# A nanobody against an actinomycete isomerase-domain protein

The target is an Actinomycetes protein containing a mycothiol-dependent maleylpyruvate isomerase metal-binding domain.

Target sequence: MASSVPELYGRIAGRFGELIHDCPQDRWEDPSPCPGWTARDVAAHVVSNHRRAVAGLDGSDYSAPGRGEDLARAWGAASGEVGAALRDPGKARALLGEEFGSLPFEEFVRRMACADTLIHGWDLARATGQDEALDPEAVAVATGILLPEDEDIRMPRAFGAKVPSARGADAQTRLLNFLGREV

Starting nanobody: EVQLVESGGRLVRTGGSLRLSCAASGFDFDIGTMGWFRQAPGKEREVVAAIITSNGYAWHADFVKGRFTISRDNAKNTVYLQMNSLKPEDTAVYYCAAADEPIELYRKAEYKYWGQGTQVTVSS

Predicted structure:
């Protein structure tokens, strides 16, 4: 049986938290697969996206993590709020504004987790020399979300052109190549 | 409060050149991203180029590569779009946009601040 959104989110967020916790202190300023971003920028972007999602529930504003802010603590707080909102039926079903695609919070989080948090987990792992394996169910979900949008993400809006996959590449490698990452 | 003011849009001939400026106030160039978008009549607003203001990493859409160059002058709190070899299909309102955080450069929805736009018209 497929995981619920709270279960899938919990695994993705848990892994991202491990990547932050286990990041060697001297690797935070290393370049990442996201052009122009350090490992710290990758993590800060993901924290900021979570803060933005939570702020969308009541239309409040949010701030990106500051340069000196403890990312592990910031991540714990932001992911905790998203997790709690997913388990609150009123919040999970709340329709977000137009800037979020007018989606229910639960569906927005499902897409954010699988199409952003998961992929940036790989970026962070690559940048910091950590285990790059991704949750196979999350990879399948991300592929299903992103494949129908191929033309939209290929336009100059994508980070990079699709990278051809080697023969026999596994599902994770094919997804990452589709998103312009070289594995 | 962040304010973005575009300038420099005008009528130019095919093959001509034009430089757009975006003056930013209240914006931290040490953590931000700025970009140029354009919107032709009846079309969606599309990203043209973007720059990470802290380190100068610049990205350009394929349809303008080799013709347009985004740049920054942090001392003047200004981002530029140098547009060369202009074509009639470049006719659009050009918008400056910014985010005070690391964002996906191509994702319009992640840009938090927007200017009013400046019209560029390229005549045949």
């Amino acid at each position: 049986m497929a995981s619920s959104v709270p279960e899938l989110y919990g695994r993705i967020a848990g892994r991202f938290g491990e990547l932050i916790h286990d990041c060697p202190q001297d690797r935070w300023e290393d370049p990442s697969p996201c052009p122009g971003w350090t490992a710290r920028d990758v993590a800060a972007h993901v924290v900021s996206n979570h803060r933005r999602a939570v702020a969308g529930l009541d239309g409040s504003d949010y701030s990106a993590p500051g340069r000196g802010e403890d990312l592990a603590r910031a991540w714990g707080a932001a992911s905790g709020e998203v997790g709690a909102a997913l388990r609150d039926p009123g919040k999970a079903r709340a329709l977000l504004g137009e800037e979020f695609g007018s989606l229910p919070f639960e569906e927005f989080v499902r897409r954010m987790a699988c199409a952003d948090t998961l992929i940036h987990g790989w970026d962070l792992a690559r940048a910091t020399g950590q285990d790059e394996a991704l949750d196979p169910e999350a990879v399948a979900v991300a592929t299903g979300i992103l494949l129908p949008e191929d033309e939209d993400i290929r336009m100059p809006r994508a980070f990079g052109a699709k990278v051809p996959s080697a023969r026999g590449a596994d599902a994770q490698t094919r997804l990452l190549n589709f998103l312009g990452r070289e594995v | 409060e962040v304010q973005l003011v575009e300038s420099g849009g005008r009528l130019v001939r095919t093959g001509g050149s034009l430089r757009l400026s975006c003056a930013a106030s209240g914006f931290d160039f040490d953590i931000g991203t700025m970009g140029w978008f354009r919107q032709a009549p009846g079309k969606e607003r599309e990203v043209v180029a973007a720059i990470i203001t802290s380190n100068g990493y610049a990205w350009h859409a394929d349809f303008v590569k080799g013709r347009f160059t985004i740049s920054r002058d942090n001392a003047k709190n200004t981002v530029y779009l140098q547009m060369n070899s202009l074509k009639p299909e470049d006719t659009a309102v050009y918008y400056c946009a910014a985010a005070d955080e690391p964002i996906e450069l191509y994702r319009k929805a992640e840009y938090k601040y927007w200017g009013q736009g400046t019209q560029v018209t390229v005549s045949s």

The site comprises a helical stretch from target Asp41 to Asn49 and loops around Trp37, Tyr62 and Phe159. Numbering is sequential along each chain and follows no antibody scheme.

Nothing here is measured: every structure and outcome is predicted. Each trial makes one or more swaps in the template, the best nanobody so far, and is judged against it.

## CDR3 and its CDR2 neighbours

Is E104R+A109S predicted to gain affinity? No, predicted affinity falls. Binder Glu104 hydrogen-bonds to target His120 despite the like charge of nearby Asp116, while binder Ala109 grazes target Arg52 and Glu99. Arginine might seem a better partner for aspartate, but the variant has no reliable placement, and neither swap can be blamed alone.

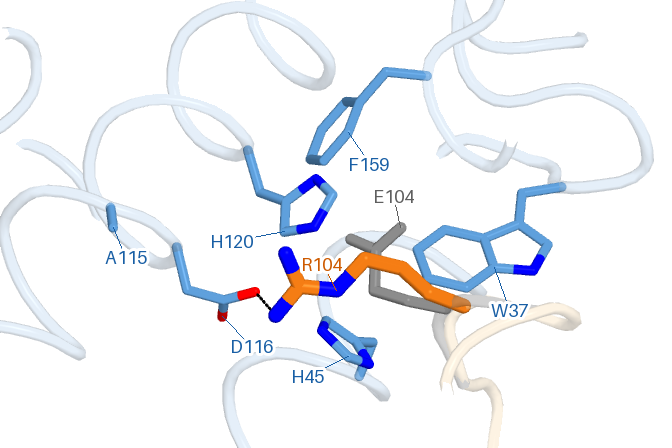
E104R near target Asp116 and His120, with the old side chain gray, the new one orange and target residues blue. These views use one predicted model apiece and draw its polar contacts as dashes; the text follows the consensus of the predictions, so the two can differ.

What does I103V mean for binding? Predicted binding is enhanced, and this becomes the template. Isoleucine and valine both merely brush target Trp37 and His45, so the contacts do not explain the gain. Perhaps the smaller nonpolar side chain lets the loop settle more easily.

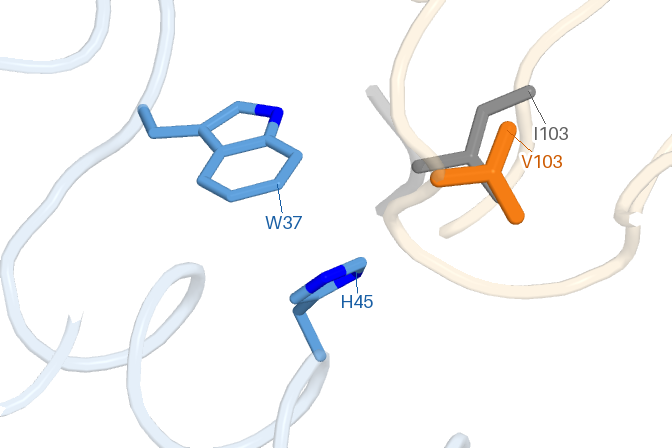
I103V beside target Trp37 and His45.

Is Y57I+R107N likely to reinforce the interaction? No, it is predicted to undermine it severely. In the template, Tyr57 rests on target Pro35 and Gly36, and binder Arg107 forms a salt bridge with target Asp116. Losing the flat ring or the charge could matter, but the variant's placement is uncertain.

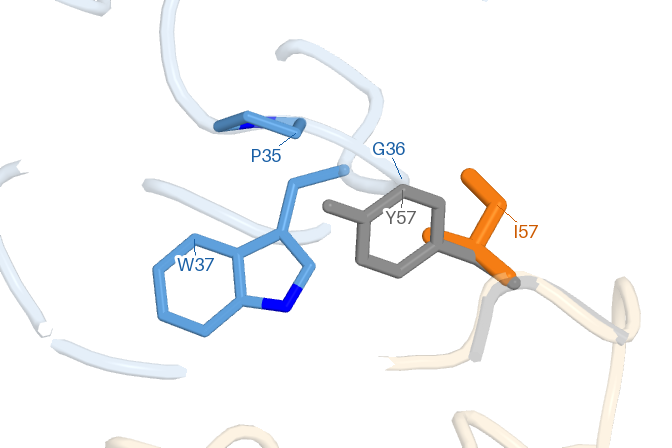
Y57I overlaid on the earlier design's pose, beside target Pro35, Gly36 and Trp37.

Is E104P a gain-of-affinity swap in the model? No, computed affinity drops, and no dependable complex emerges. Proline removes the like charge near target Asp116, but also the side chain that hydrogen-bonds to His120. On this template, that appears a poor exchange.

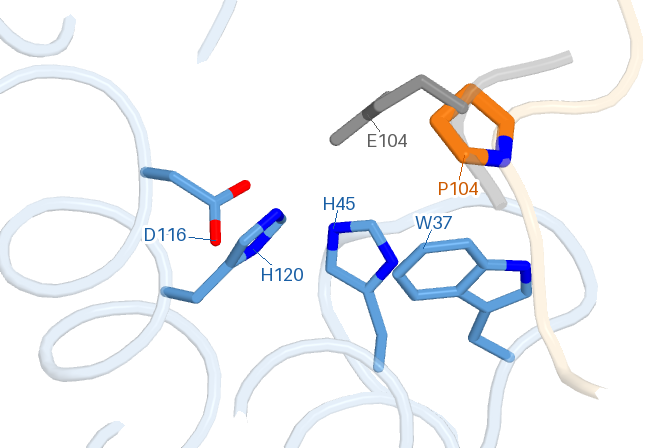
E104P among target Trp37, His45, Asp116 and His120.

## CDR1 at target Arg67

How does D30N+I31V affect binding? Predicted binding is essentially unaltered, so the template stays. Binder residue 30 skims target Arg67 before and after, and valine lies against that arginine as isoleucine does. This edge seems to tolerate conservative changes.

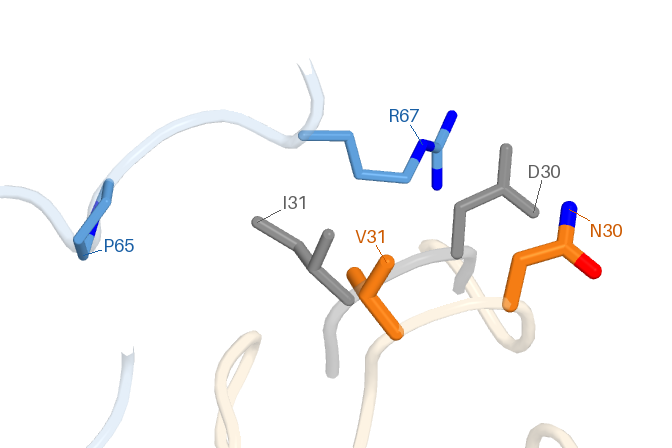
D30N+I31V near target Pro65 and Arg67.

## CDR3 across the helix and adjoining loops

Is the interaction likely to be reinforced by P102V? No, it is predicted to weaken. Binder Pro102 nestles against target Trp37, Asp41 and His45, and its backbone hydrogen-bonds to His45. The variant cannot be placed with confidence; proline's rigidity may help the loop in its present sequence.

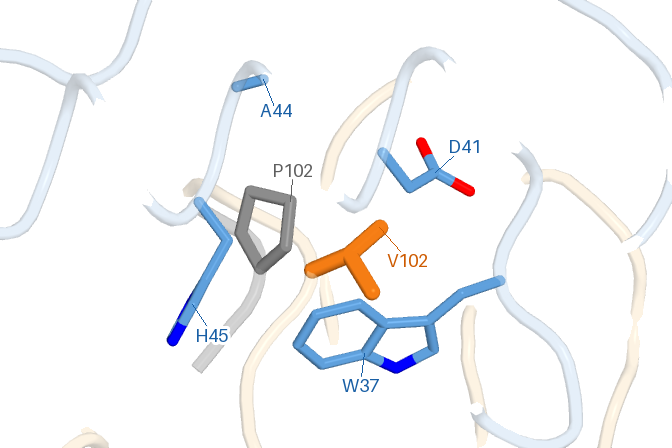
P102V beside target Trp37, Asp41 and His45.

Does V103N raise predicted affinity? No, it lowers it sharply. Binder Val103 has only glancing contact with target Trp37 and His45, and the variant gives no trustworthy arrangement. A polar amide may suit this spot poorly, or may alter the loop's shape.

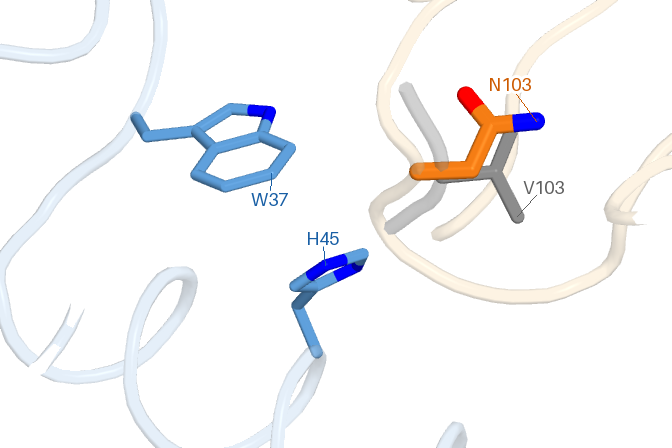
V103N near target Trp37 and His45.

What is the binding consequence of Y57L+Y106W? Predicted binding is greatly reduced. Binder Tyr57 covers target Pro35 and Gly36, while binder Tyr106 meets target Ala158. One swap removes a ring and the other enlarges one; either could be responsible, and the new contacts are unresolved.

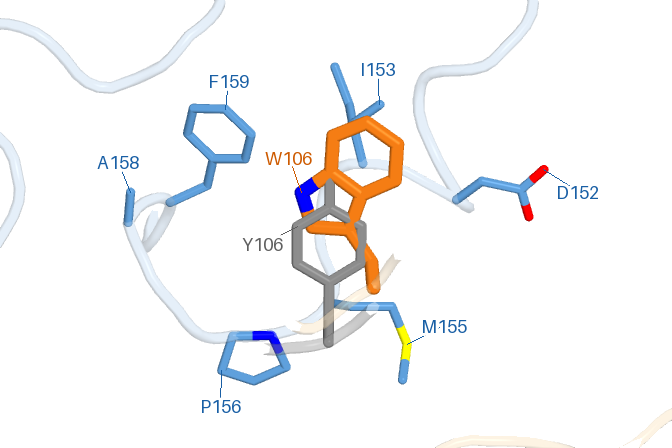
Y106W near target Pro156, Ala158 and Phe159.

Is V103L+Y106R likely to strengthen the interaction? No, the modelled interaction is much weaker, with no well-defined complex. Leucine adds bulk where valine grazes target Trp37 and His45, and arginine brings charge where tyrosine leans on target Ala158. Their effects cannot be separated.

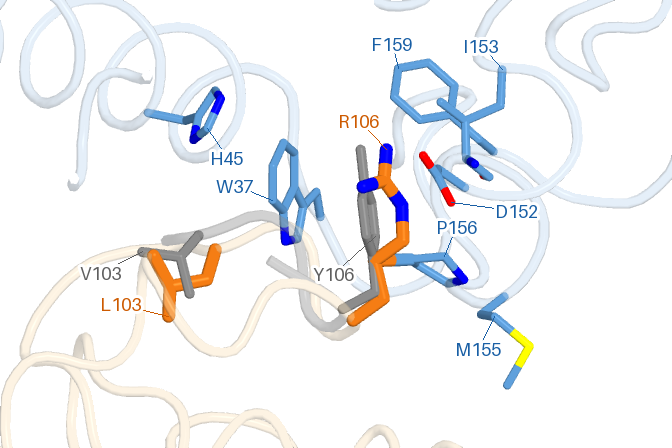
V103L+Y106R with target Trp37, His45, Pro156 and Phe159.

Is E101H predicted to gain affinity? Yes, computed affinity improves, and the swap joins the template. Glutamate touches and hydrogen-bonds to target Ser48 and Tyr62, whereas histidine lies against Ser48 and Ala64. A largely neutral ring may be cheaper to bury than a carboxylate, outweighing the lost bonds.

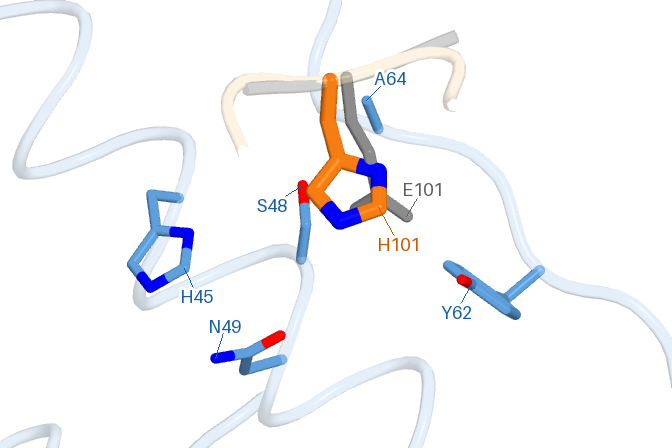
E101H among target His45, Ser48, Tyr62 and Ala64.

What does V103F do to binding? Predicted binding falls steeply, and the variant's position is unclear. Valine's faint contact with target Trp37 and His45 need not mean spare room. Since valine also outperforms isoleucine, size seems limiting here.

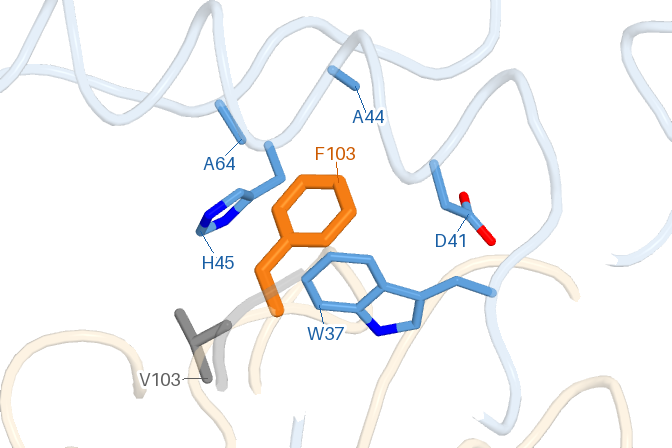
V103F near target Trp37, Asp41 and His45.

## CDR2 and CDR3 around target Asp41, His45 and Asp61

Is S54K+P102V likely to reinforce the interaction? Yes, it is predicted to, and both swaps enter the template. Binder Ser54 has no steady partner, but lysine forms a salt bridge with target Asp41. Valine retains proline's contacts with target Trp37 and Asp41 and the backbone bond to His45, though not the contact with Ala44.

Elsewhere, binder Asp100 gains packing and a hydrogen bond to the backbone of target Ala64, and binder Asp30 meets target Arg67. Binder Glu104 leaves target Asp116 and His120, and binder Arg107 loses its salt bridge. Since P102V alone fares worse earlier, its effect seems to depend on the surrounding sequence.

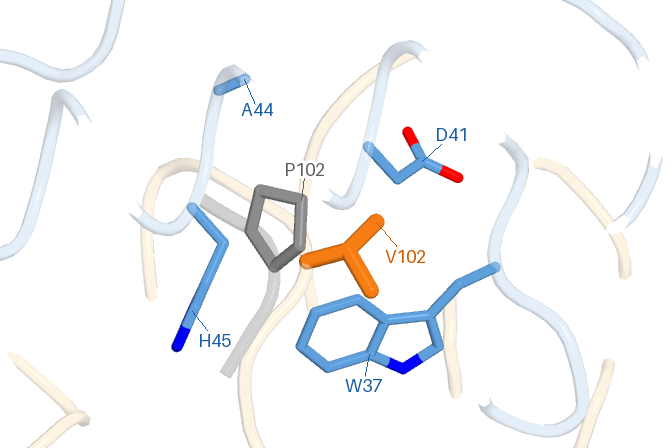
P102V with target Trp37, Asp41, Ala44 and His45.

Does E104P+K112R increase modelled affinity? Yes, it does, and the pair is carried forward. Binder Glu104 by now touches only target Trp37, so proline sacrifices no His120 bond and adds packing against His45, which may explain the contrast with its earlier trial. Arginine keeps lysine's salt bridge to target Asp61 and bond to the Tyr62 backbone, and also lies against Tyr62. Target His45 now hydrogen-bonds to binder His101 instead of the Val102 backbone. Neither swap earns sole credit.

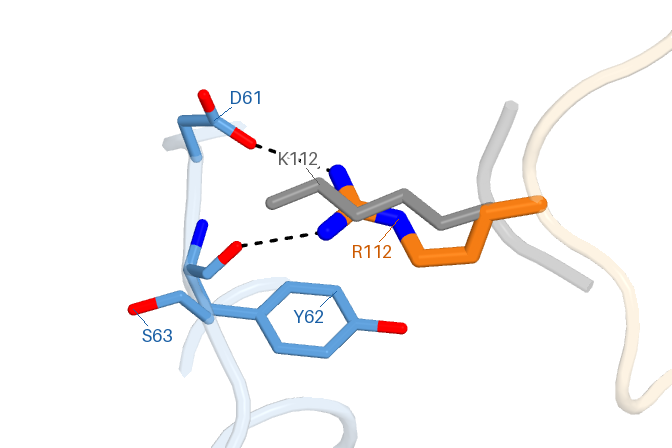
K112R beside target Asp61, Tyr62 and Ser63.

How does binding respond to V102P? Predicted binding is much reduced. Proline still meets target Trp37 and Asp41 and restores the backbone bond to His45. However, binder His101 loses its bond to that histidine, and binder Asp100 lets go of target Ala64. The remodelled loop apparently no longer suits proline here.

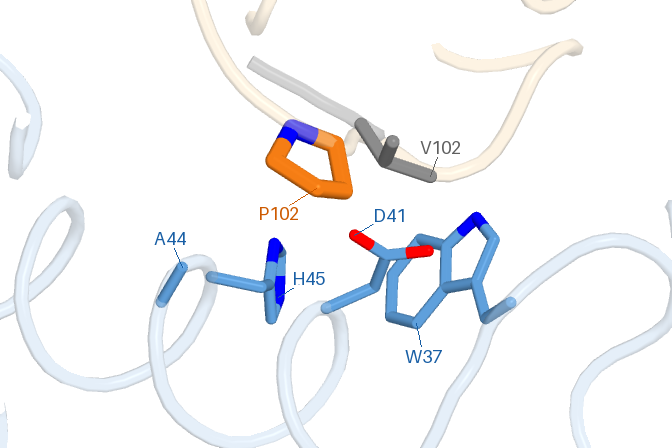
V102P near target Trp37, Asp41 and His45.

Is the interaction likely to be reinforced by V102K? No, it is predicted to weaken greatly. Lysine keeps valine's packing, pairs with target Asp41 and regains the backbone bond to His45. Meanwhile, binder Lys54 loses its salt bridge, binder His101 its hydrogen bond, and binder Ile31 its contact with target Arg67. The lysines may compete for the same carboxylate.

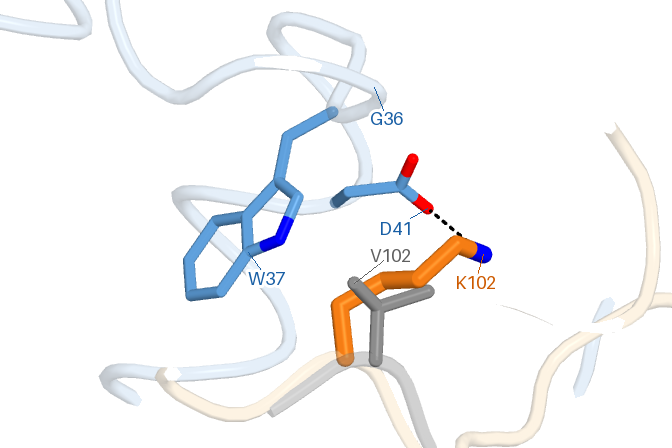
V102K beside target Gly36, Trp37 and Asp41.

Is P104Y+R112K expected to gain affinity? No, computed affinity drops sharply. Tyrosine keeps target Trp37 but trades His45 for packing and a hydrogen bond at His120. Lysine retains arginine's polar contacts but loses its packing against target Tyr62. Target His45 also switches from binder His101 back to the Val102 backbone. Either swap could drive the loss.

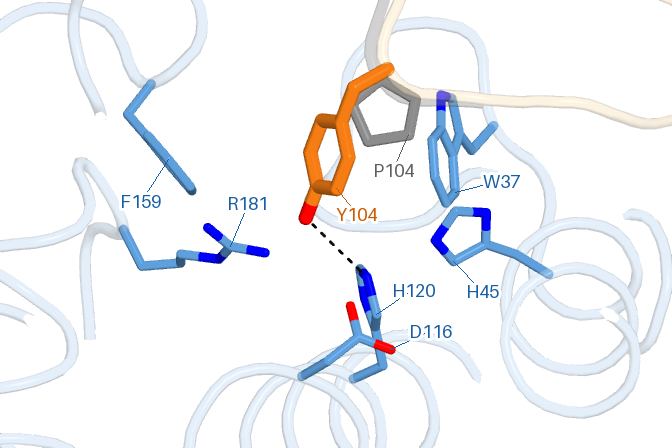
P104Y among target Trp37, His45 and His120.

What is the binding consequence of K54N? Predicted binding is far weaker. The salt bridge to target Asp41 disappears, asparagine only skims target Arg67, and binder Tyr106 slips off target Pro156. This lone swap suggests that the charge pair matters considerably.

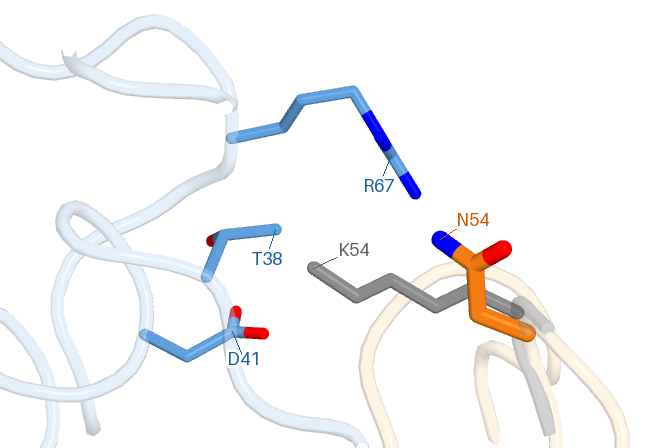
K54N near target Thr38, Asp41 and Arg67.

## The whole interface

The best design carries S54K+E101H+P102V+I103V+E104P+K112R. It is predicted to bind far better than the starting nanobody, with a confidently modelled interface.

Final sequence: EVQLVESGGRLVRTGGSLRLSCAASGFDFDIGTMGWFRQAPGKEREVVAAIITKNGYAWHADFVKGRFTISRDNAKNTVYLQMNSLKPEDTAVYYCAAADHVVPLYRKAEYRYWGQGTQVTVSS

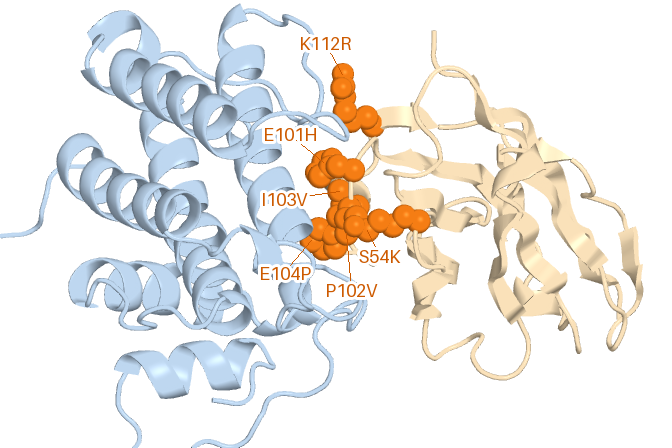
The final complex, with the target pale blue, the binder pale orange and side chains that differ from the start as orange spheres.

The predictions favor a compact CDR3 over target Trp37 and His45: a hydrogen-bonding histidine at binder position 101, small nonpolar valines at 102 and 103, and proline at 104. Val102 and Pro104 are favored only in the later sequence context. Around this core, the models prefer complementary charges, with binder Lys54, Arg112 and Asp28 facing target Asp41, Asp61 and Arg67 respectively.

Binder Ile52, Asn55 and Tyr57 hold the target's Gly36 loop, aromatic binder Trp59 and Tyr106 cover its Pro156 loop, and binder Asp100 bonds to its Ala64 backbone, although no trial isolates these residues. The predictions argue against bulky or polar side chains at binder position 103, removing the charge at 54, adding a rival lysine at 102, and changes that cost binder His101 its bond to target His45.